Student: The target is a MerR family transcriptional regulator from Actinomycetes.

Target sequence: MAQTLGVRPRSRSTGYDHRVTAEVLHIGEVARRTGLSVHTLRLYERAGLLAGEVRRDDAGRRVYSAWDVEWLGNCVKFRASGMPLAVISRLARLVREGTGNEAERLEVLREHQRRVTERLAQLRDCLDLIDGKVAAYERHLAADGTGEPWQRQPGPDQTLKRNSTTSPSRMT

Starting minibinder: MDLEGMSPQEKIEELKILIKMAGYTMEDIREAIASGDDTPEQRARLERMKKEYNKLKAMLAEVEAQ

Computed backbone of the complex, before any changes:
């Protein structure tokens, strides 16, 4: 995470620099690696969500580096965690501007960290409730349906219907 | 997109990007139609995107009026 939000590594070739042999990728392969459609990648470029300059080969095709794929992978994760496109665009701009604005980048990340942390706490509370319900049903089933606090309507058939053990009165 | 929980300024910024992306999509469809890919499917895509664009513009105007 942090290494893809820093200054983009510069690849300079002034002769034999082994890092210049890094893989060059075209938009179709970037789409496959990131799970983004080619259409979405083009929109990201035009909307300013890429953190580097789009380069072109001699045939005029867009070329990407492994670093660009890592950035886009981060964008996928940021979106999955609820980060607005405008926030991603702001981060991309800060990275493109180069070194010196790391405090601004941190502030953006801290605000998103706060929002994700709040959502995690909400999910944890939900999981605690679910765990309690699971435990109650496990105790009921282990007791062969006797003595538990939830109401089970006995019919002629004591077998619970699958996916229909539905005493709503016990959800509170 | 779910805008709930955003400040008015955050909503404005997000809506502006969504409008820009919708605009780019319409440009692409129009260029495809002009270059010979003029099908009922492409025309329907353009109309749906126009509706989305206008919806987003209306939402932006509402937030800016507050």
């Amino acid at each position: 995470m942090a290494q893809t939000l820093g200054v983009r590594p510069r690849s300079r070739s002034t002769g034999y620099d082994h890092r210049v042999t890094a893989e060059v990728l075209h938009i179709g392969e970037v789409a496959r690696r990131t799970g983004l459609s080619v259409h979405t990648l083009r929109l990201y470029e035009r909307a300013g969500l890429l953190a580097g300059e789009v380069r072109r080969d001699d045939a005029g095709r867009r070329v990407y580096s492994a670093w660009d794929v890592e950035w886009l992978g981060n964008c996928v994760k940021f979106r999955a965690s609820g980060m607005p496109l405008a926030v991603i665009s702001r981060l991309a701009r800060l990275v493109r501007e180069g070194t010196g604005n790391e405090a601004e980048r941190l502030e953006v990340l801290r605000e998103h960290q706060r929002r994700v942390t709040e959502r995690l706490a909400q999910l944890r509370d939900c999981l605690d409730l679910i765990d309690g319900k699971v435990a109650a049903y496990e105790r009921h089933l282990a007791a062969d349906g006797t003595g538990e606090p939830w109401q089970r309507q006995p019919g002629p058939d004591q077998t619970l219907k699958r996916n229909s053990t539905t005493s709503p009165s016990r959800m509170t | 997109m779910d805008l709930e929980g955003m400040s008015p300024q955050e909503k404005i910024e997000e809506l502006k990007i969504l409008i820009k992306m919708a605009g780019y999509t319409m440009e692409d469809i129009r260029e495809a139609i002009a270059s010979g890919d003029d099908t009922p499917e492409q025309r329907a895509r353009l109309e749906r995107m126009k509706k989305e664009y206008n919806k987003l513009k209306a939402m932006l105007a509402e937030v800016e009026a507050q």

Tutor: All structures and outcomes here are model predictions, not experimental measurements.

Student: What does the binder substitution E27R do?

Tutor: Predicted binding is reduced. E27, on the binder's first helix, forms a salt bridge with target R46. Arginine puts a positive charge beside another, so repulsion is the likely cause.

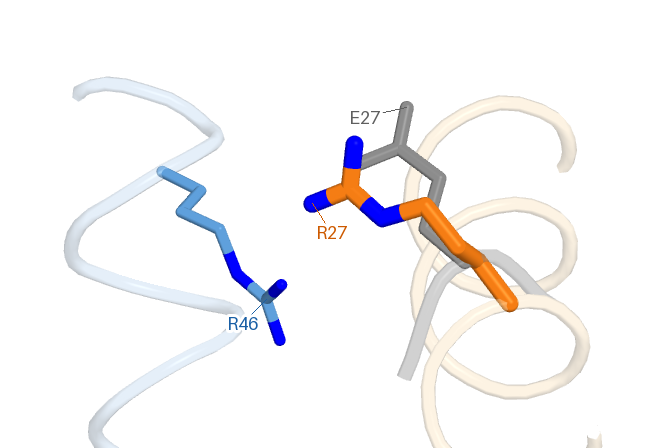
E27R beside target R46, with the old side chain gray, the new one orange and target residues blue. In every panel, a dashed line is a polar contact in that particular model; only those that persist from model to model count as bonds in the text.

Student: Back on the starting design, what about M21I with T25I?

Tutor: Computed binding goes down sharply, with no reliable placement of the binder. Originally, M21 nestles among target L43, Y44, A47, L49 and L85, while T25 meets target H39. Isoleucine branches near the backbone and may fit poorly, but either substitution could be responsible.

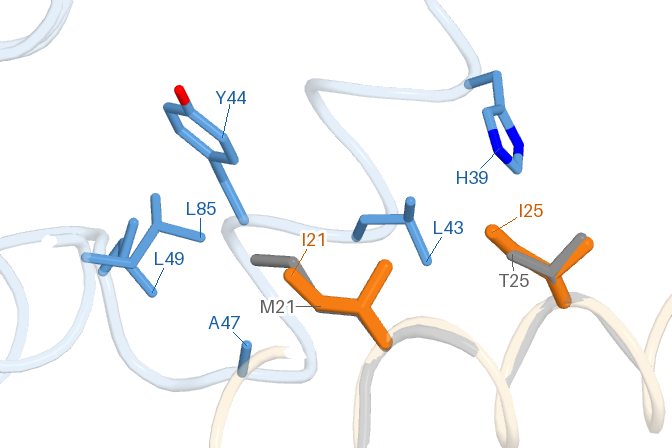
M21I and T25I overlaid on the earlier pose, with target H39, L43, Y44, A47, L49 and L85.

Student: And E13I with D28E?

Tutor: That pair is computed to be very unfavorable, leaving the binding mode uncertain. E13 only grazes target A86, whereas D28 forms a salt bridge with target R46. A longer acid might misalign that bridge, though this step doesn't isolate it.

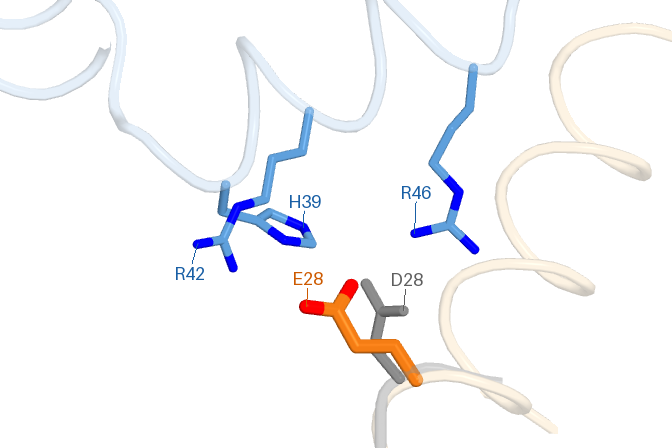
D28E overlaid on the earlier pose, near target H39, R42 and R46.

Student: How do Y24F and E27P fare?

Tutor: The variant is predicted to bind more weakly. F24 rests against target L43 and R46, without the hydrogen bonds Y24 makes to R46. Proline removes position 27's salt bridge and may also distort the helix.

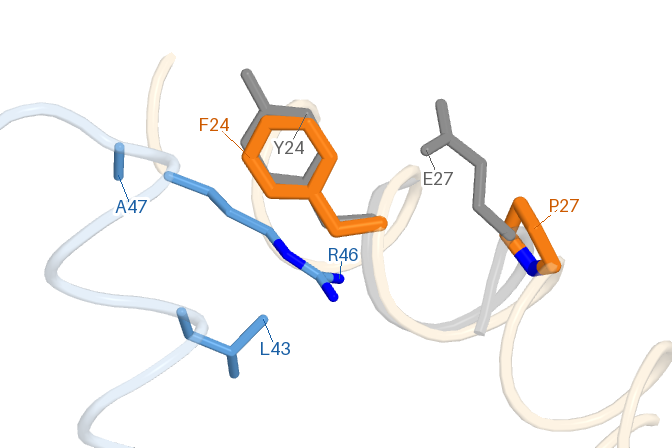
Y24F and E27P with target L43, R46 and A47.

Student: Suppose Y24F comes with E52K instead?

Tutor: Predicted binding is improved, and both are carried forward. F24 again lies against target L43 and R46, while position 52, on the second helix, has no lasting target contact before or after. Neither earns sole credit, but the result points to proline as the previous step's problem.

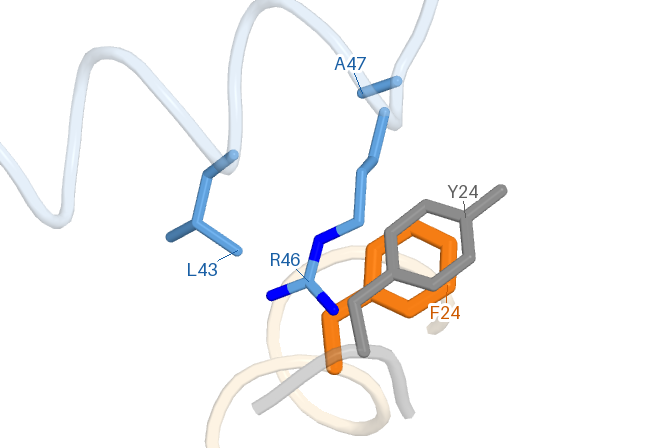
Y24F beside target L43, R46 and A47.

Student: From there, what do I17V and F24Y do?

Tutor: Computed binding goes down. Valine still touches target L85 and A86 but, being smaller, may cover them less well. Tyrosine keeps the ring's contacts and adds a hydrogen bond to the target's R46 backbone. Binder E10 also ends up near target E111, a possible repulsion.

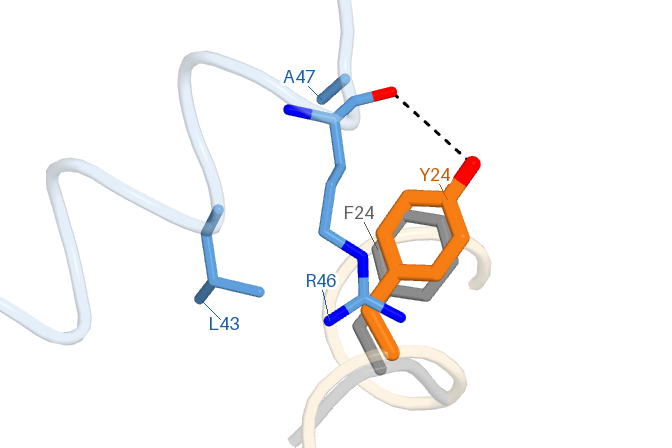
F24Y beside target L43, R46 and A47.

Student: What about E14R with L18F?

Tutor: Predicted binding is greatly reduced, and no dependable complex emerges. E14 lies against target P84 and L85 and hydrogen-bonds to the backbone of L85 and A86. Arginine probably cannot replace an acid there, although changing L18, which also touches target L85, may contribute.

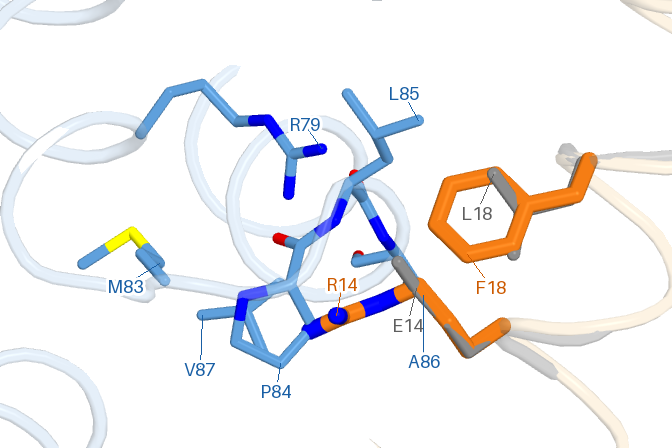
E14R and L18F overlaid on the earlier pose, near target R79, P84, L85 and A86.

Student: And M6L with M21F?

Tutor: This variant is predicted to bind more tightly and becomes the best design so far. Loop residue 6 keeps its contact with target P84. F21 retains target L43, Y44 and A47 and reaches L85 too. The ring plausibly fills this hydrophobic patch better, though L6 may also help.

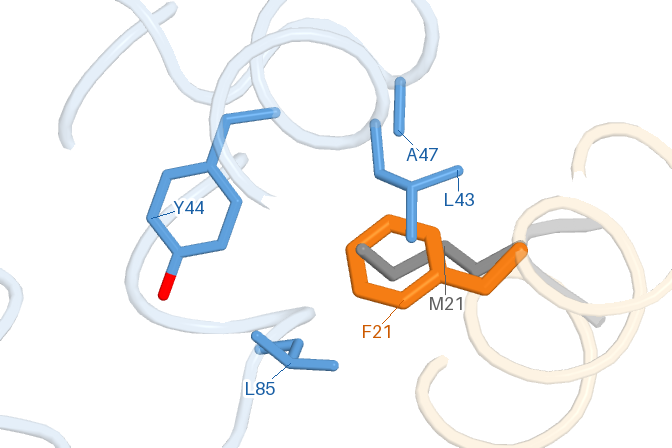
M21F among target L43, Y44, A47 and L85.

Student: What if those positions change again, to L6D and F21I?

Tutor: Computed binding drops steeply, and the binder's position becomes uncertain. Aspartate would bring charge to nonpolar target P84, and isoleucine removes the ring from the hydrophobic patch. Either could hurt.

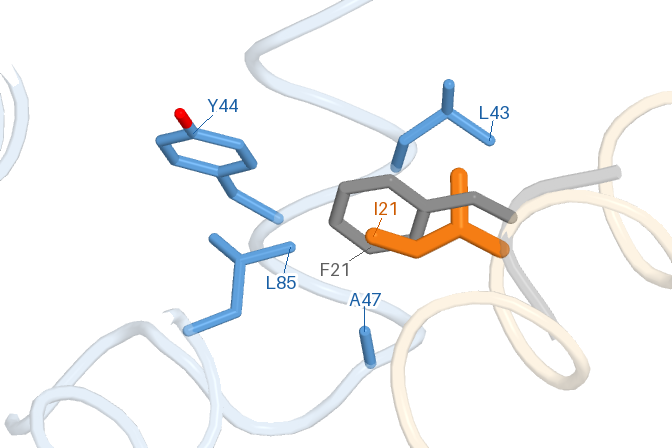
F21I among target L43, Y44, A47 and L85.

Student: How about E13L with T25S?

Tutor: This step is computed to be strongly unfavorable. Residue 13 still just brushes target A86. Serine keeps threonine's hydrogen bond to target H39 but loses the packing against it. The missing methyl may matter, yet the contacts hardly explain so large a drop.

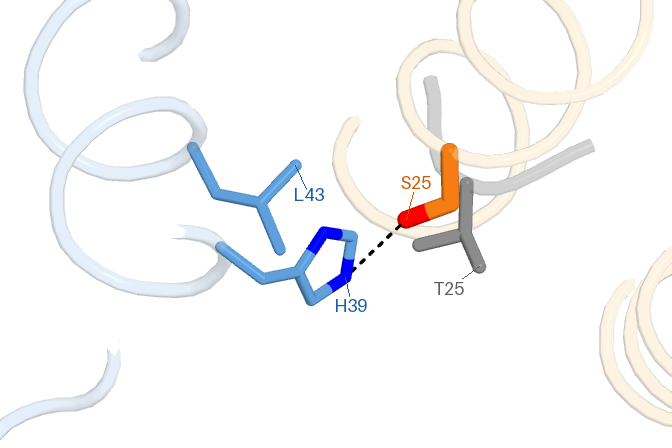
T25S near target H39 and L43.

Student: What happens with E10D and E14I?

Tutor: The design is predicted to bind far more weakly, with no convincing bound arrangement. Shortening E10 may strain its salt bridge with target R115, and isoleucine's side chain cannot reproduce E14's hydrogen bonds to the target backbone.

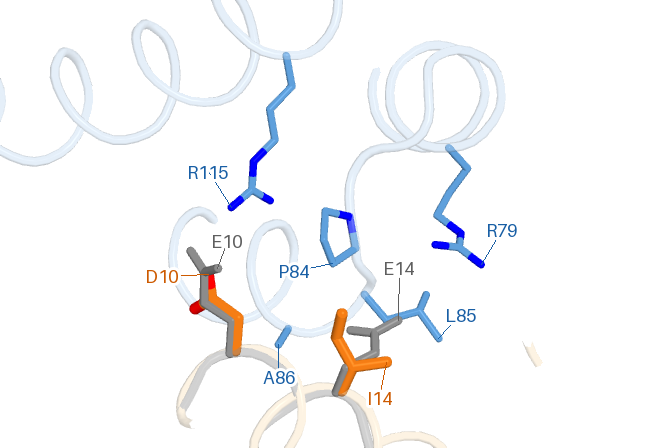
E10D and E14I overlaid on the earlier pose, with target R79, P84, L85, A86 and R115.

Student: And F21T with F24L?

Tutor: Predicted binding is much reduced, and the new contacts can't be assigned reliably. Both rings normally touch target L43, so smaller side chains probably leave that region poorly covered.

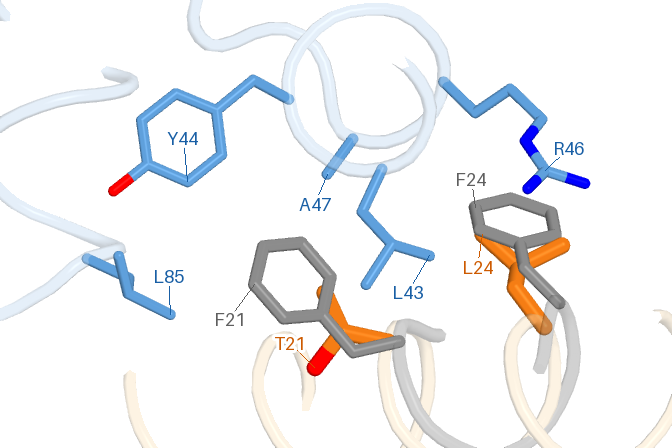
F21T and F24L with target L43, Y44, R46, A47 and L85.

Student: What do E10F and E14T give?

Tutor: Computed binding goes far down, again without a trustworthy placement. Phenylalanine cannot form E10's salt bridge with target R115, and threonine may be too short to reach the target backbone as E14 does.

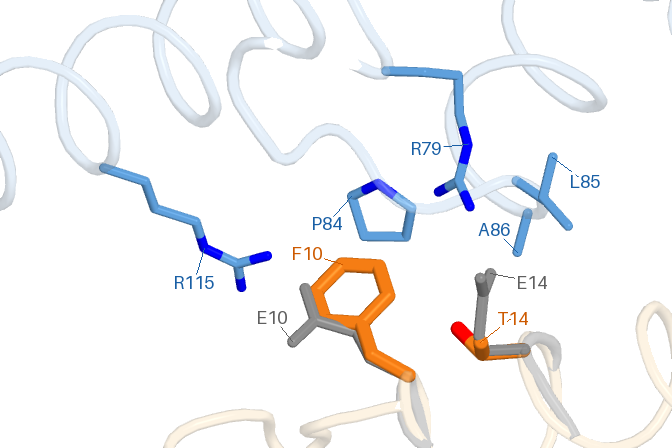
E10F and E14T overlaid on the earlier pose, with target R79, P84, L85, A86 and R115.

Student: What about L18Y alone?

Tutor: It is computed to be favorable and is kept. In the best design so far, L18 only skims target L85. Tyrosine settles against it and hydrogen-bonds to target R79, so a ring with a polar tip appears to suit this mixed surface.

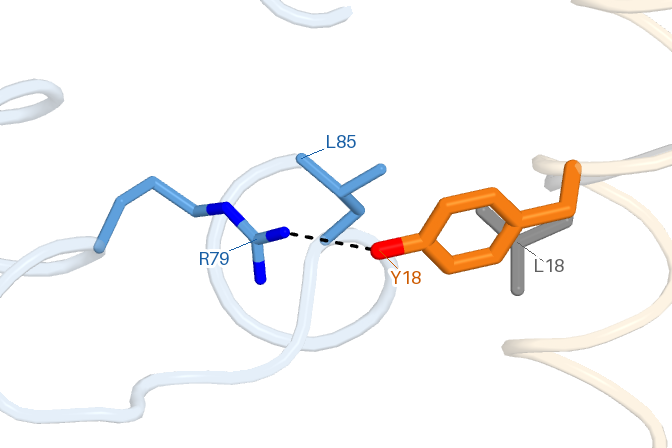
L18Y beside target R79 and L85.

Student: And E14K alone?

Tutor: Predicted binding is severely reduced, with no well-defined complex. By now E14 has a salt bridge with target R79 as well as its hydrogen bonds to the target backbone. Lysine reverses the charge and cannot accept those bonds, which probably explains the loss.

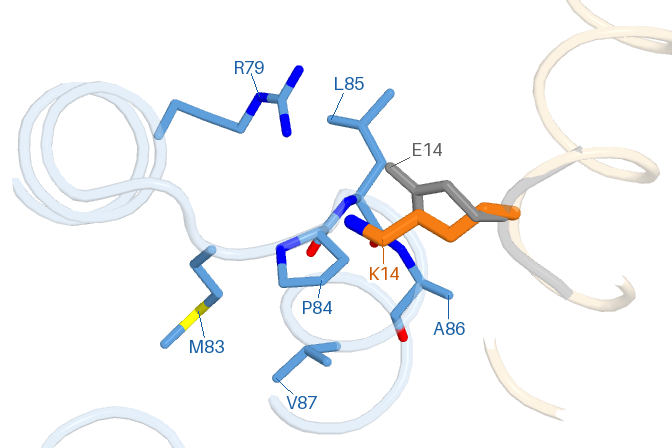
E14K overlaid on the earlier pose, near target R79, P84, L85 and A86.

Student: What does F24Y do by itself?

Tutor: Predicted binding is essentially unchanged, so F24 stays. Either ring leans on target L43 and R46, suggesting that the hydroxyl matters little here. That also cautions against crediting position 24 for the earlier paired outcomes.

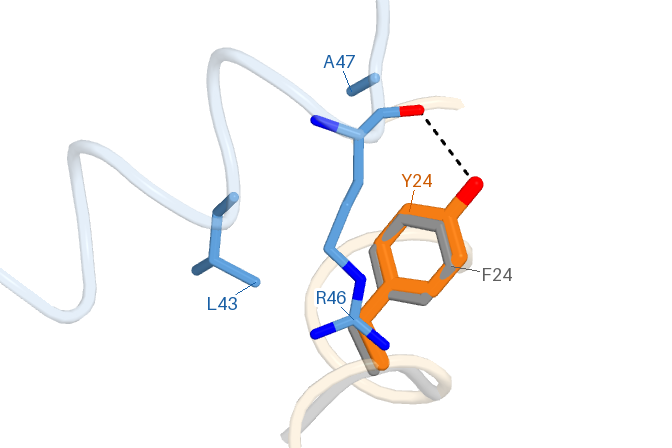
F24Y with target L43, R46 and A47.

Student: Which design is best overall?

Tutor: The one carrying M6L, L18Y, M21F, Y24F and E52K. It is predicted to bind far more tightly than the start, with a confidently modelled interface.

Final sequence: MDLEGLSPQEKIEELKIYIKFAGFTMEDIREAIASGDDTPEQRARLERMKKKYNKLKAMLAEVEAQ

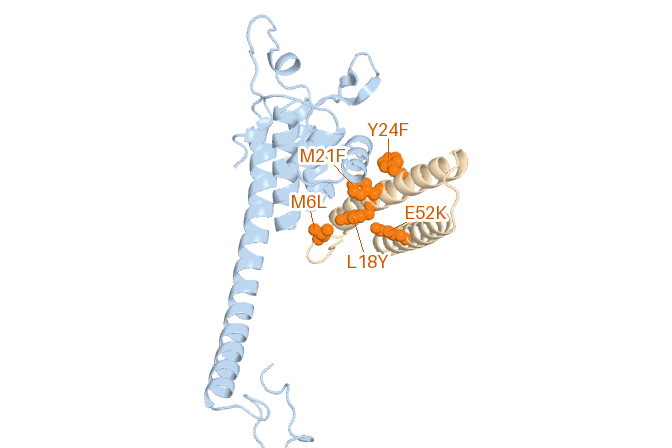
The final complex, with the target pale blue, the binder pale orange and side chains that differ from the start as orange spheres.

Student: So what does this target want from a binder?

Tutor: The predictions favor one helix combining hydrophobic packing with well-placed acids. Glutamate at 14 engages target R79 and the backbone of L85 and A86, with I17 packing alongside. Tyrosine at 18 spans target R79 and L85, and is the only gain traced to a single substitution. Phenylalanine at 21 covers the hydrophobic patch, and either phenylalanine or tyrosine serves at 24. T25 meets target H39, while E27 and D28 pair with target R46. Outside the helix, nonpolar L6 rests on target P84.

The predictions disfavor positive charge at 14 or 27. Less certainly, since these come from paired substitutions, they also argue against isoleucine or threonine at 14 or 21, proline at 27, aspartate at 6, and trimming the side chains at 17 or 25.